# A nanobody against a Rha family regulator

The target is a Rha family transcriptional regulator from Aquitalea sp. USM4, or possibly one domain of it. The site is mostly helical, with a patch near the N-terminus, a central helix and its adjoining loop, and a stretch near the C-terminus.

Target sequence: MEPIDKAISLAGNPTRLAKLVGLSQPTVRAWKLREKRIEADNVLKVSAALGYQVTPHELRPDIYPFETDAIPHEFREVLKEGK

Starting nanobody: QVQLVESGGGSVQAGGSLRLSCAASGNTSSIYTMGWFRQAPGKEREGVAALETLRGTTYYADSVKGRFTVSLDNAKNTVYLQMNSLKPEDTALYYCAAVNSILGNRALPERLYKYWGQGTQVTVSA

Co-folded model of the target and the binder:
């Protein structure tokens, strides 16, 4: 499953993901349809709202090259245990 | 910031019921998980029940499944814990907690919760 599809699924649908991060549904739909890549500004918002179940690295590895980039310490421990 | 205020605690005989309330106020629009925790004297605080505010998904500790129900009133920003078939071992200080993330199956451990209420006492006599 592609990271953006996982993010949408965790939120429930594109409309709910948009609500979680304060964006329009068309913006998220454009990500789902691969019409646009998720913007750098929005990677951190999406990842944080989902408790880093989709990481900044997964969403934009070109910006966040390491698996734990931009993940707070407390979430790193939980993600390690959840594997 | 977010404030959480618990109410509804009290004393009840075993087999009885209580309903706890947790009213959230302040910057609540980004609260995505709310949970109930309890701490008995001399024990570590433990997760009891949790709810995701957008999807309505609920999580329960094994010790309370079938007896406790967590629910949300979106209009009032209030989460409830309906506690039925109470046992003396349910005696504890009950806390409400909240966080700005969906936690999934990590909703019962307390480590990720950011905002905490002051607690409300529940006492179940034999």
């Amino acid at each position: 499953m592609e990271p953006i599809d996982k993010a949408i699924s965790l939120a429930g649908n594109p409309t709910r993901l948009a609500k979680l991060v304060g964006l329009s549904q068309p913006t998220v739909r454009a990500w789902k349809l691969r019409e646009k890549r998720i913007e750098a500004d929005n990677v951190l918002k999406v990842s944080a709202a989902l408790g880093y179940q989709v990481t900044p690295h997964e969403l934009r590895p070109d910006i966040y090259p390491f698996e734990t980039d931009a993940i707070p310490h407390e979430f790193r421990e939980v993600l390690k245990e959840g594997k | 910031q977010v404030q959480l205020v618990e109410s509804g605690g009290g004393s009840v005989q075993a087999g009885g019921s209580l309903r706890l309330s947790c009213a959230a106020s302040g910057n609540t629009s980004s609260i995505y998980t709310m949970g109930w925790f309890r701490q008995a004297p001399g024990k570590e605080r433990e997760g009891v029940a949790a709810l995701e505010t957008l999807r309505g998904t609920t999580y329960y500790a094994d010790s309370v499944k079938g007896r406790f129900t967590v629910s949300l009133d979106n209009a009032k920003n209030t989460v409830y814990l309906q506690m039925n078939s109470l046992k003396p071992e349910d005696t504890a200080l009950y806390y409400c907690a909240a966080v700005n993330s969906i936690l999934g199956n990590r909703a019962l451990p307390e480590r990720l919760y950011k905002y905490w209420g002051q607690g409300t006492q529940v006492t179940v006599s034999a």

Residues are numbered sequentially along each chain, not by an antibody scheme. All structures and outcomes here are computed, and none has been checked by experiment. Each design mutates the best one so far, called the parent, and is compared with it.

## CDR3 and its neighbor in CDR1

The first mutation is R111→K in CDR3, where the arginine only grazes the target's E77. The modelled interaction is about as strong as before. The lysine lies against target E77 and V78, but trading one long positive side chain for another brings no gain, so the arginine stays.

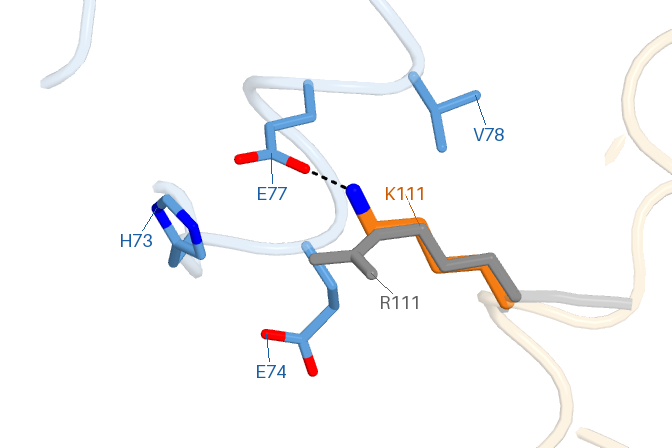
R111→K beside target E74, E77 and V78, with the old side chain in gray, the new one in orange and target residues in blue. In every panel, a dashed line is a polar contact in that particular model; a bond that most other predictions lack is treated as absent in the text.

Next, Y32→E in CDR1 comes with I102→V and R111→Y. Y32 rests on target L20 and hydrogen bonds to its backbone. I102 touches target L20 and L50, and its backbone hydrogen bonds to A49 and Q53, while R111 skims E77. The design ranks far lower, with no reliable binding pose. Disturbing the nonpolar contacts around L20 may be responsible, but no single mutation can be blamed.

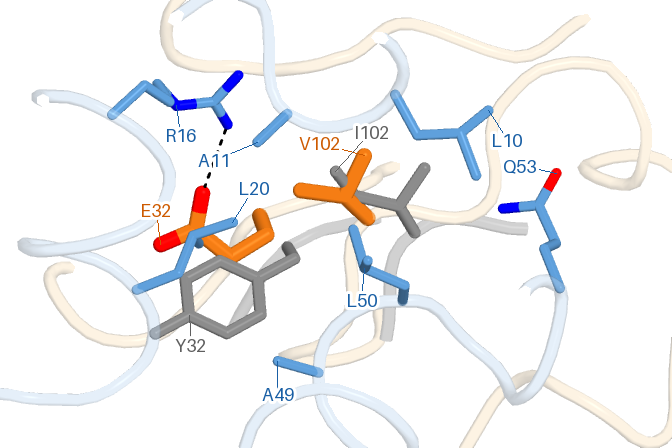
I102→V and Y32→E near target L20, A49, L50 and Q53.

L112→I alters a CDR3 leucine that sits against the target's E74, F75 and V78. It is expected to reduce affinity, and the complex cannot be placed with confidence. The two residues are isomers, so shape probably matters here as well as hydrophobicity.

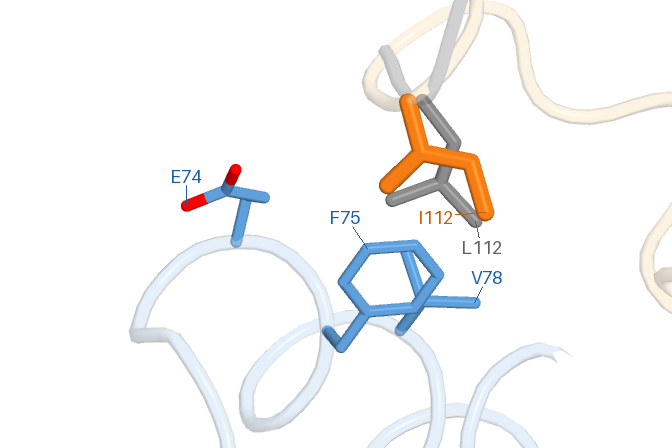
L112→I beside target E74, F75 and V78.

S101→F, I102→Y and L103→H change consecutive CDR3 residues. S101 hydrogen bonds to the backbone of target A48, I102 lies on L20 and L50, and L103 brushes Q53 and F75. The modelled interaction gets much weaker, and the pose is uncertain. This segment runs close to the target's backbone and may lack room for so many rings.

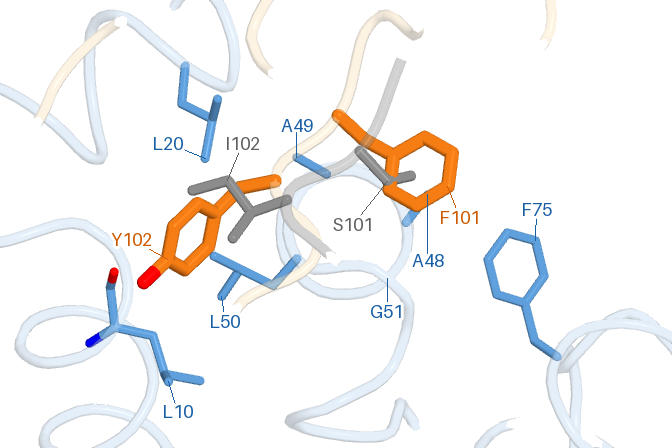
I102→Y and S101→F near target L20, A48, A49 and L50.

R106→Y replaces a CDR3 arginine that leans on target V78. The design ranks level with the parent. The tyrosine reaches target V78, L79 and G82, but the wider contact yields no clear benefit, and the starting nanobody remains the parent.

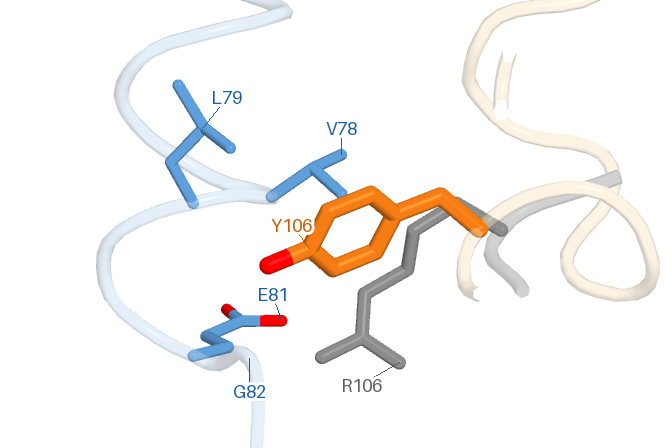
R106→Y beside target V78, L79 and G82.

## CDR2 and the N-terminal patch

In CDR2, L54→M changes another residue resting on target L20. Predicted affinity hardly moves. Methionine touches K19 as well as L20, apparently an even trade between nonpolar side chains, and it is not kept.

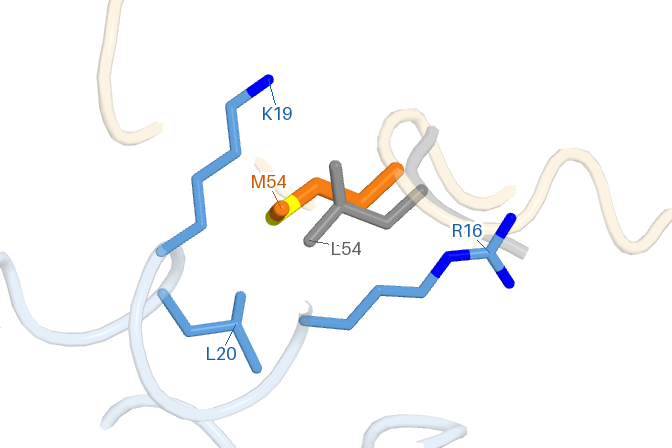
L54→M near target R16, K19 and L20.

The next design combines L54→E and R55→F with P109→R in CDR3. L54 contacts target L20, R55 lies along L10 and A11 and hydrogen bonds to the L10 backbone, and P109 has no lasting contact. The combination is computed to be favorable and becomes the parent.

Binder E54 now forms a salt bridge with target K19, F55 settles on R16 and L20, and R109 pairs with E81. Binder L103 also gains contact with F75 and R111 with E77, while I102 loses its backbone hydrogen bond to Q53. The new charges complement the target, which is positive at the N-terminal patch and acidic near the C-terminus. That is a plausible explanation, though the credit belongs to the set.

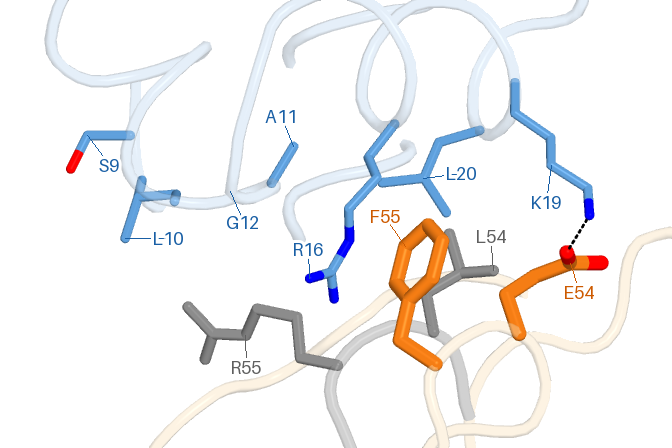
R55→F and L54→E near target L10, A11, R16, K19 and L20.

F55→Y adds a hydroxyl to the ring lying on target R16 and L20. The result is inferior by the score. Tyrosine touches and hydrogen bonds to R16 but leaves L20, suggesting that the polar bond does not repay the lost nonpolar contact.

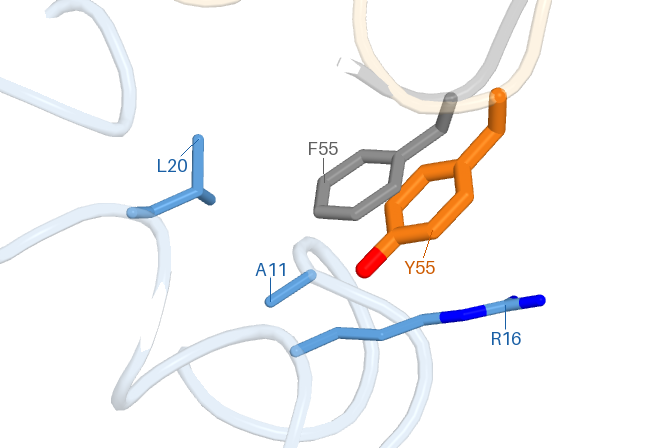
F55→Y beside target R16 and L20.

## Around L20, F75 and V78 on the target

Y32→K, R106→K and L112→S arrive together. In the parent, Y32 contacts target L20 and its backbone, R106 touches Q53 and V78 and hydrogen bonds to the G51 backbone, and L112 covers E74, F75 and V78. The design ranks lower. K32 and K106 keep their contacts with L20 and V78 but lose the hydrogen bonds, and S112 hardly reaches V78. Binder L103 also leaves F75, so reduced cover of the target's nonpolar surface is one possible cause among several.

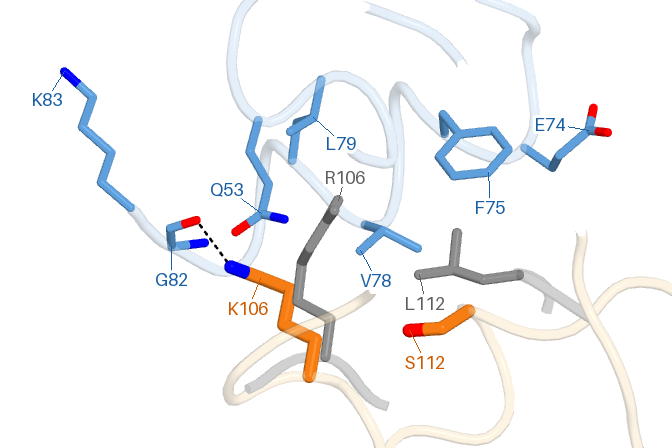
R106→K and L112→S near target Q53, E74, F75 and V78.

L103→F enlarges the binder residue that touches target F75. This is computed to be unfavorable. The ring lies on target G51 and Q53 instead, and despite new backbone hydrogen bonds nearby, binder R106 loses G51 and V78, and R109 loses its salt bridge to E81. The extra bulk seems to shift CDR3.

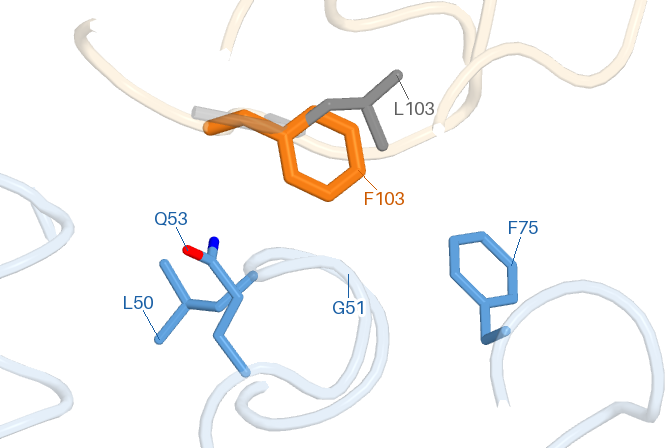
L103→F among target G51, Q53 and F75.

L103→I keeps the size of that F75 contact residue but moves its branch point. The modelled interaction gets weaker. Isoleucine makes only glancing contact with target G51, Q53 and F75, and binder I102 slips off L50. Leucine appears to reach F75 in a way that neither substitute matches.

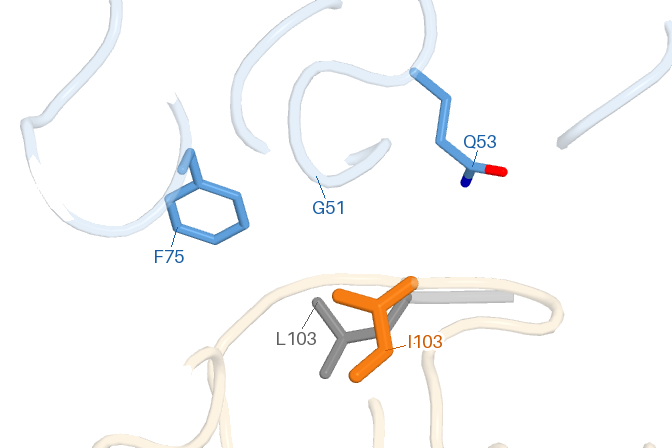
L103→I among target G51, Q53 and F75.

Back in CDR1, Y32→L replaces the tyrosine that lies on target L20 and hydrogen bonds to its backbone. The design ranks far higher and becomes the parent. Leucine gives up the hydrogen bond but touches both L20 and A49, while binder F55 gains contact with K19 and R111 leaves E77. A compact nonpolar side chain probably fits between the target's leucine and alanine better than the ring does.

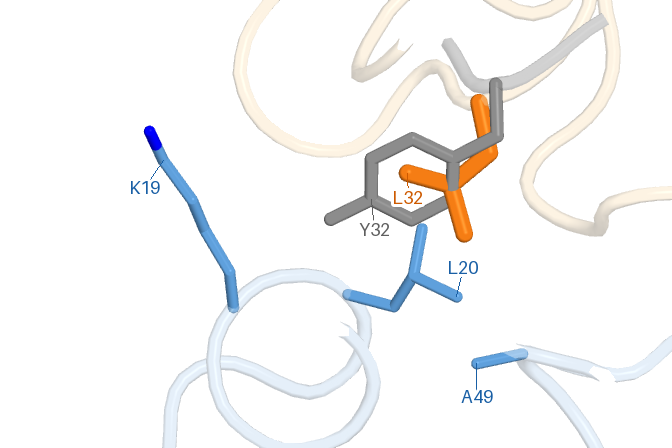
Y32→L beside target K19, L20 and A49.

L112→D puts a carboxylate where the binder's leucine meets target E74, F75 and V78. It is expected to reduce affinity sharply. Aspartate keeps only V78, and binder L103 loses F75. A negative charge is likely ill suited to a nonpolar patch bordered by glutamates.

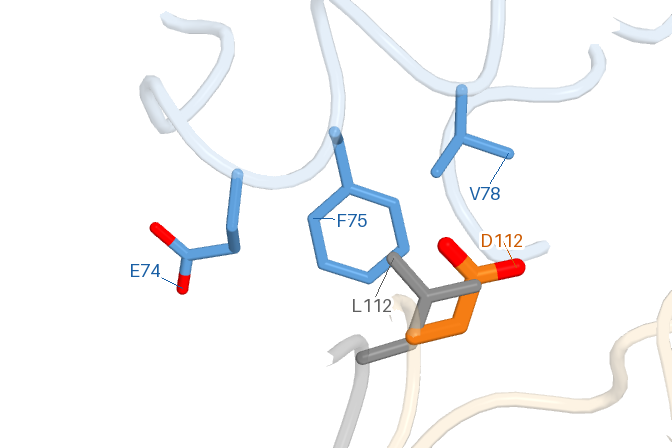
L112→D beside target E74, F75 and V78.

I102→L changes the residue that touches target L20 and L50 and now shares backbone hydrogen bonds with A49 and G51. The design is inferior by the score. Leucine retains all these contacts, and elsewhere binder F55 loses K19 while R109 gains V78. The contacts offer no clear explanation for the drop.

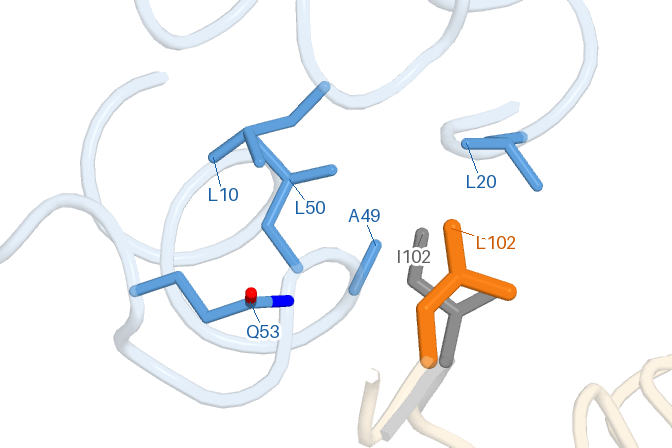
I102→L near target L20, A49 and L50.

L32→D places a charge at the binder's contact with target L20 and A49. The modelled interaction gets far weaker. Aspartate scarcely meets L20, and binder E54 loses its own contact with that residue. This supports the idea that position 32 works through close nonpolar packing.

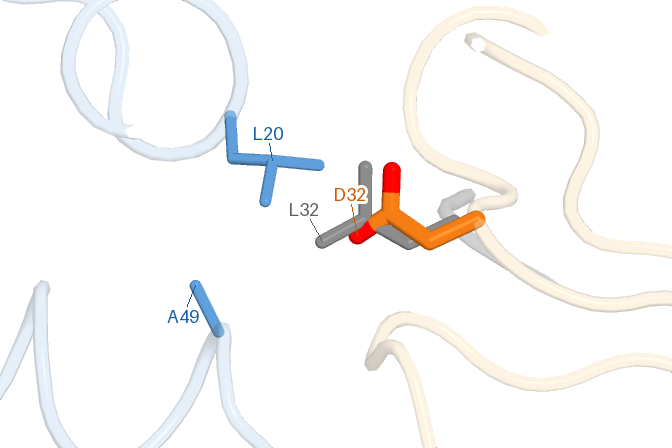
L32→D beside target L20 and A49.

## CDR3 from the central loop to the C-terminal helix

I102→S, L103→T and R109→I change the binder residues that meet target L20 and L50, F75, and E81, respectively. The design ranks far lower, and no dependable pose emerges. It shrinks nonpolar side chains and removes the partner for E81 all at once, so the costs cannot be separated.

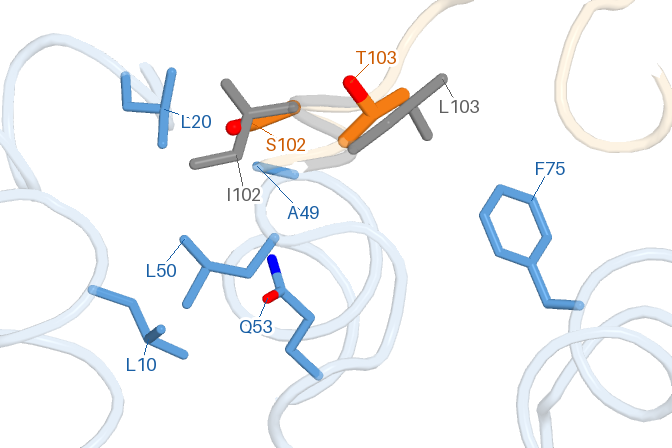
I102→S and L103→T near target L20, L50, Q53 and F75.

R106→Y returns in the current parent, where the arginine touches target V78 and hydrogen bonds to the G51 backbone. This time it is expected to enhance affinity, and it is kept. The tyrosine spreads across target Q53, V78 and L79. Binder R109 gains contact with V78, and R111 touches E77 and forms a salt bridge with E74. The same mutation was neutral in the starting nanobody, so its value seems to depend on the mutations adopted since, perhaps through how they position CDR3.

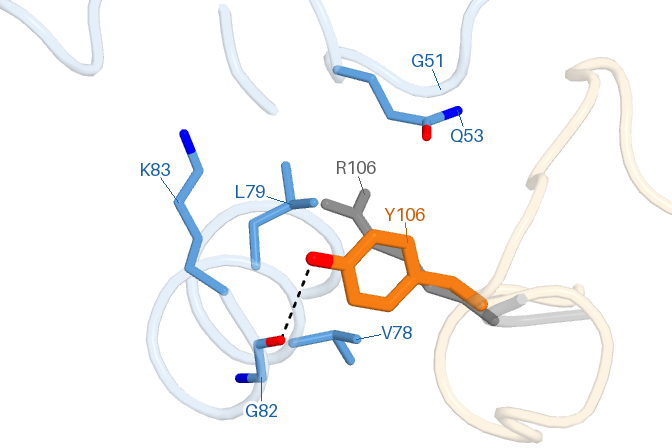
R106→Y near target G51, Q53, V78 and L79.

## The whole interface

This last design is the best overall. It carries Y32→L, L54→E, R55→F, R106→Y and P109→R, ranks far above the start, and has a confidently predicted interface.

Final nanobody: QVQLVESGGGSVQAGGSLRLSCAASGNTSSILTMGWFRQAPGKEREGVAALETEFGTTYYADSVKGRFTVSLDNAKNTVYLQMNSLKPEDTALYYCAAVNSILGNYALRERLYKYWGQGTQVTVSA

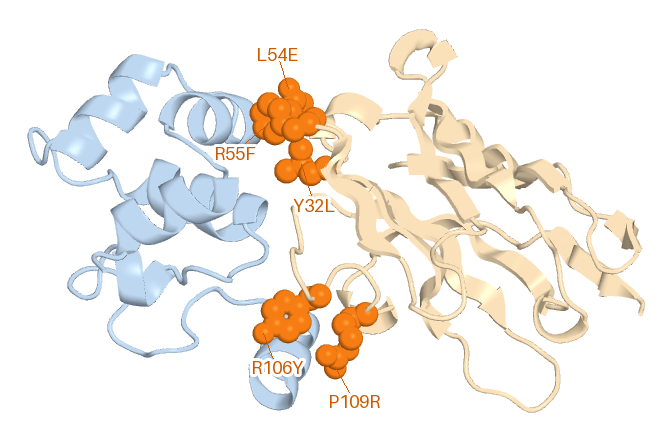
The final complex, with the target in pale blue, the binder in pale orange and side chains that differ from the start as orange spheres.

The predictions favor a binder that covers two nonpolar patches and matches the charges at their edges. Around the target's L20, A49 and L50, they favor leucine at binder position 32, isoleucine at 102 and phenylalanine at 55. Binder S101 and the backbone of I102 hold CDR3 against the target's backbone at A48, A49 and G51. Around the target's F75, V78 and L79, they favor leucines at 103 and 112 and, in this background, tyrosine at 106.

At the edges, binder E54 meets target K19, while R109 and R111 face E81 and E74, although none of these charges is shown to help on its own. The predictions argue against aspartate at 32 or 112, a hydroxyl on the ring at 55 and a bulky ring at 103. Even swapping leucine and isoleucine at 102, 103 or 112 is computed to be unfavorable, so these positions appear to need a particular shape as well as a nonpolar side chain.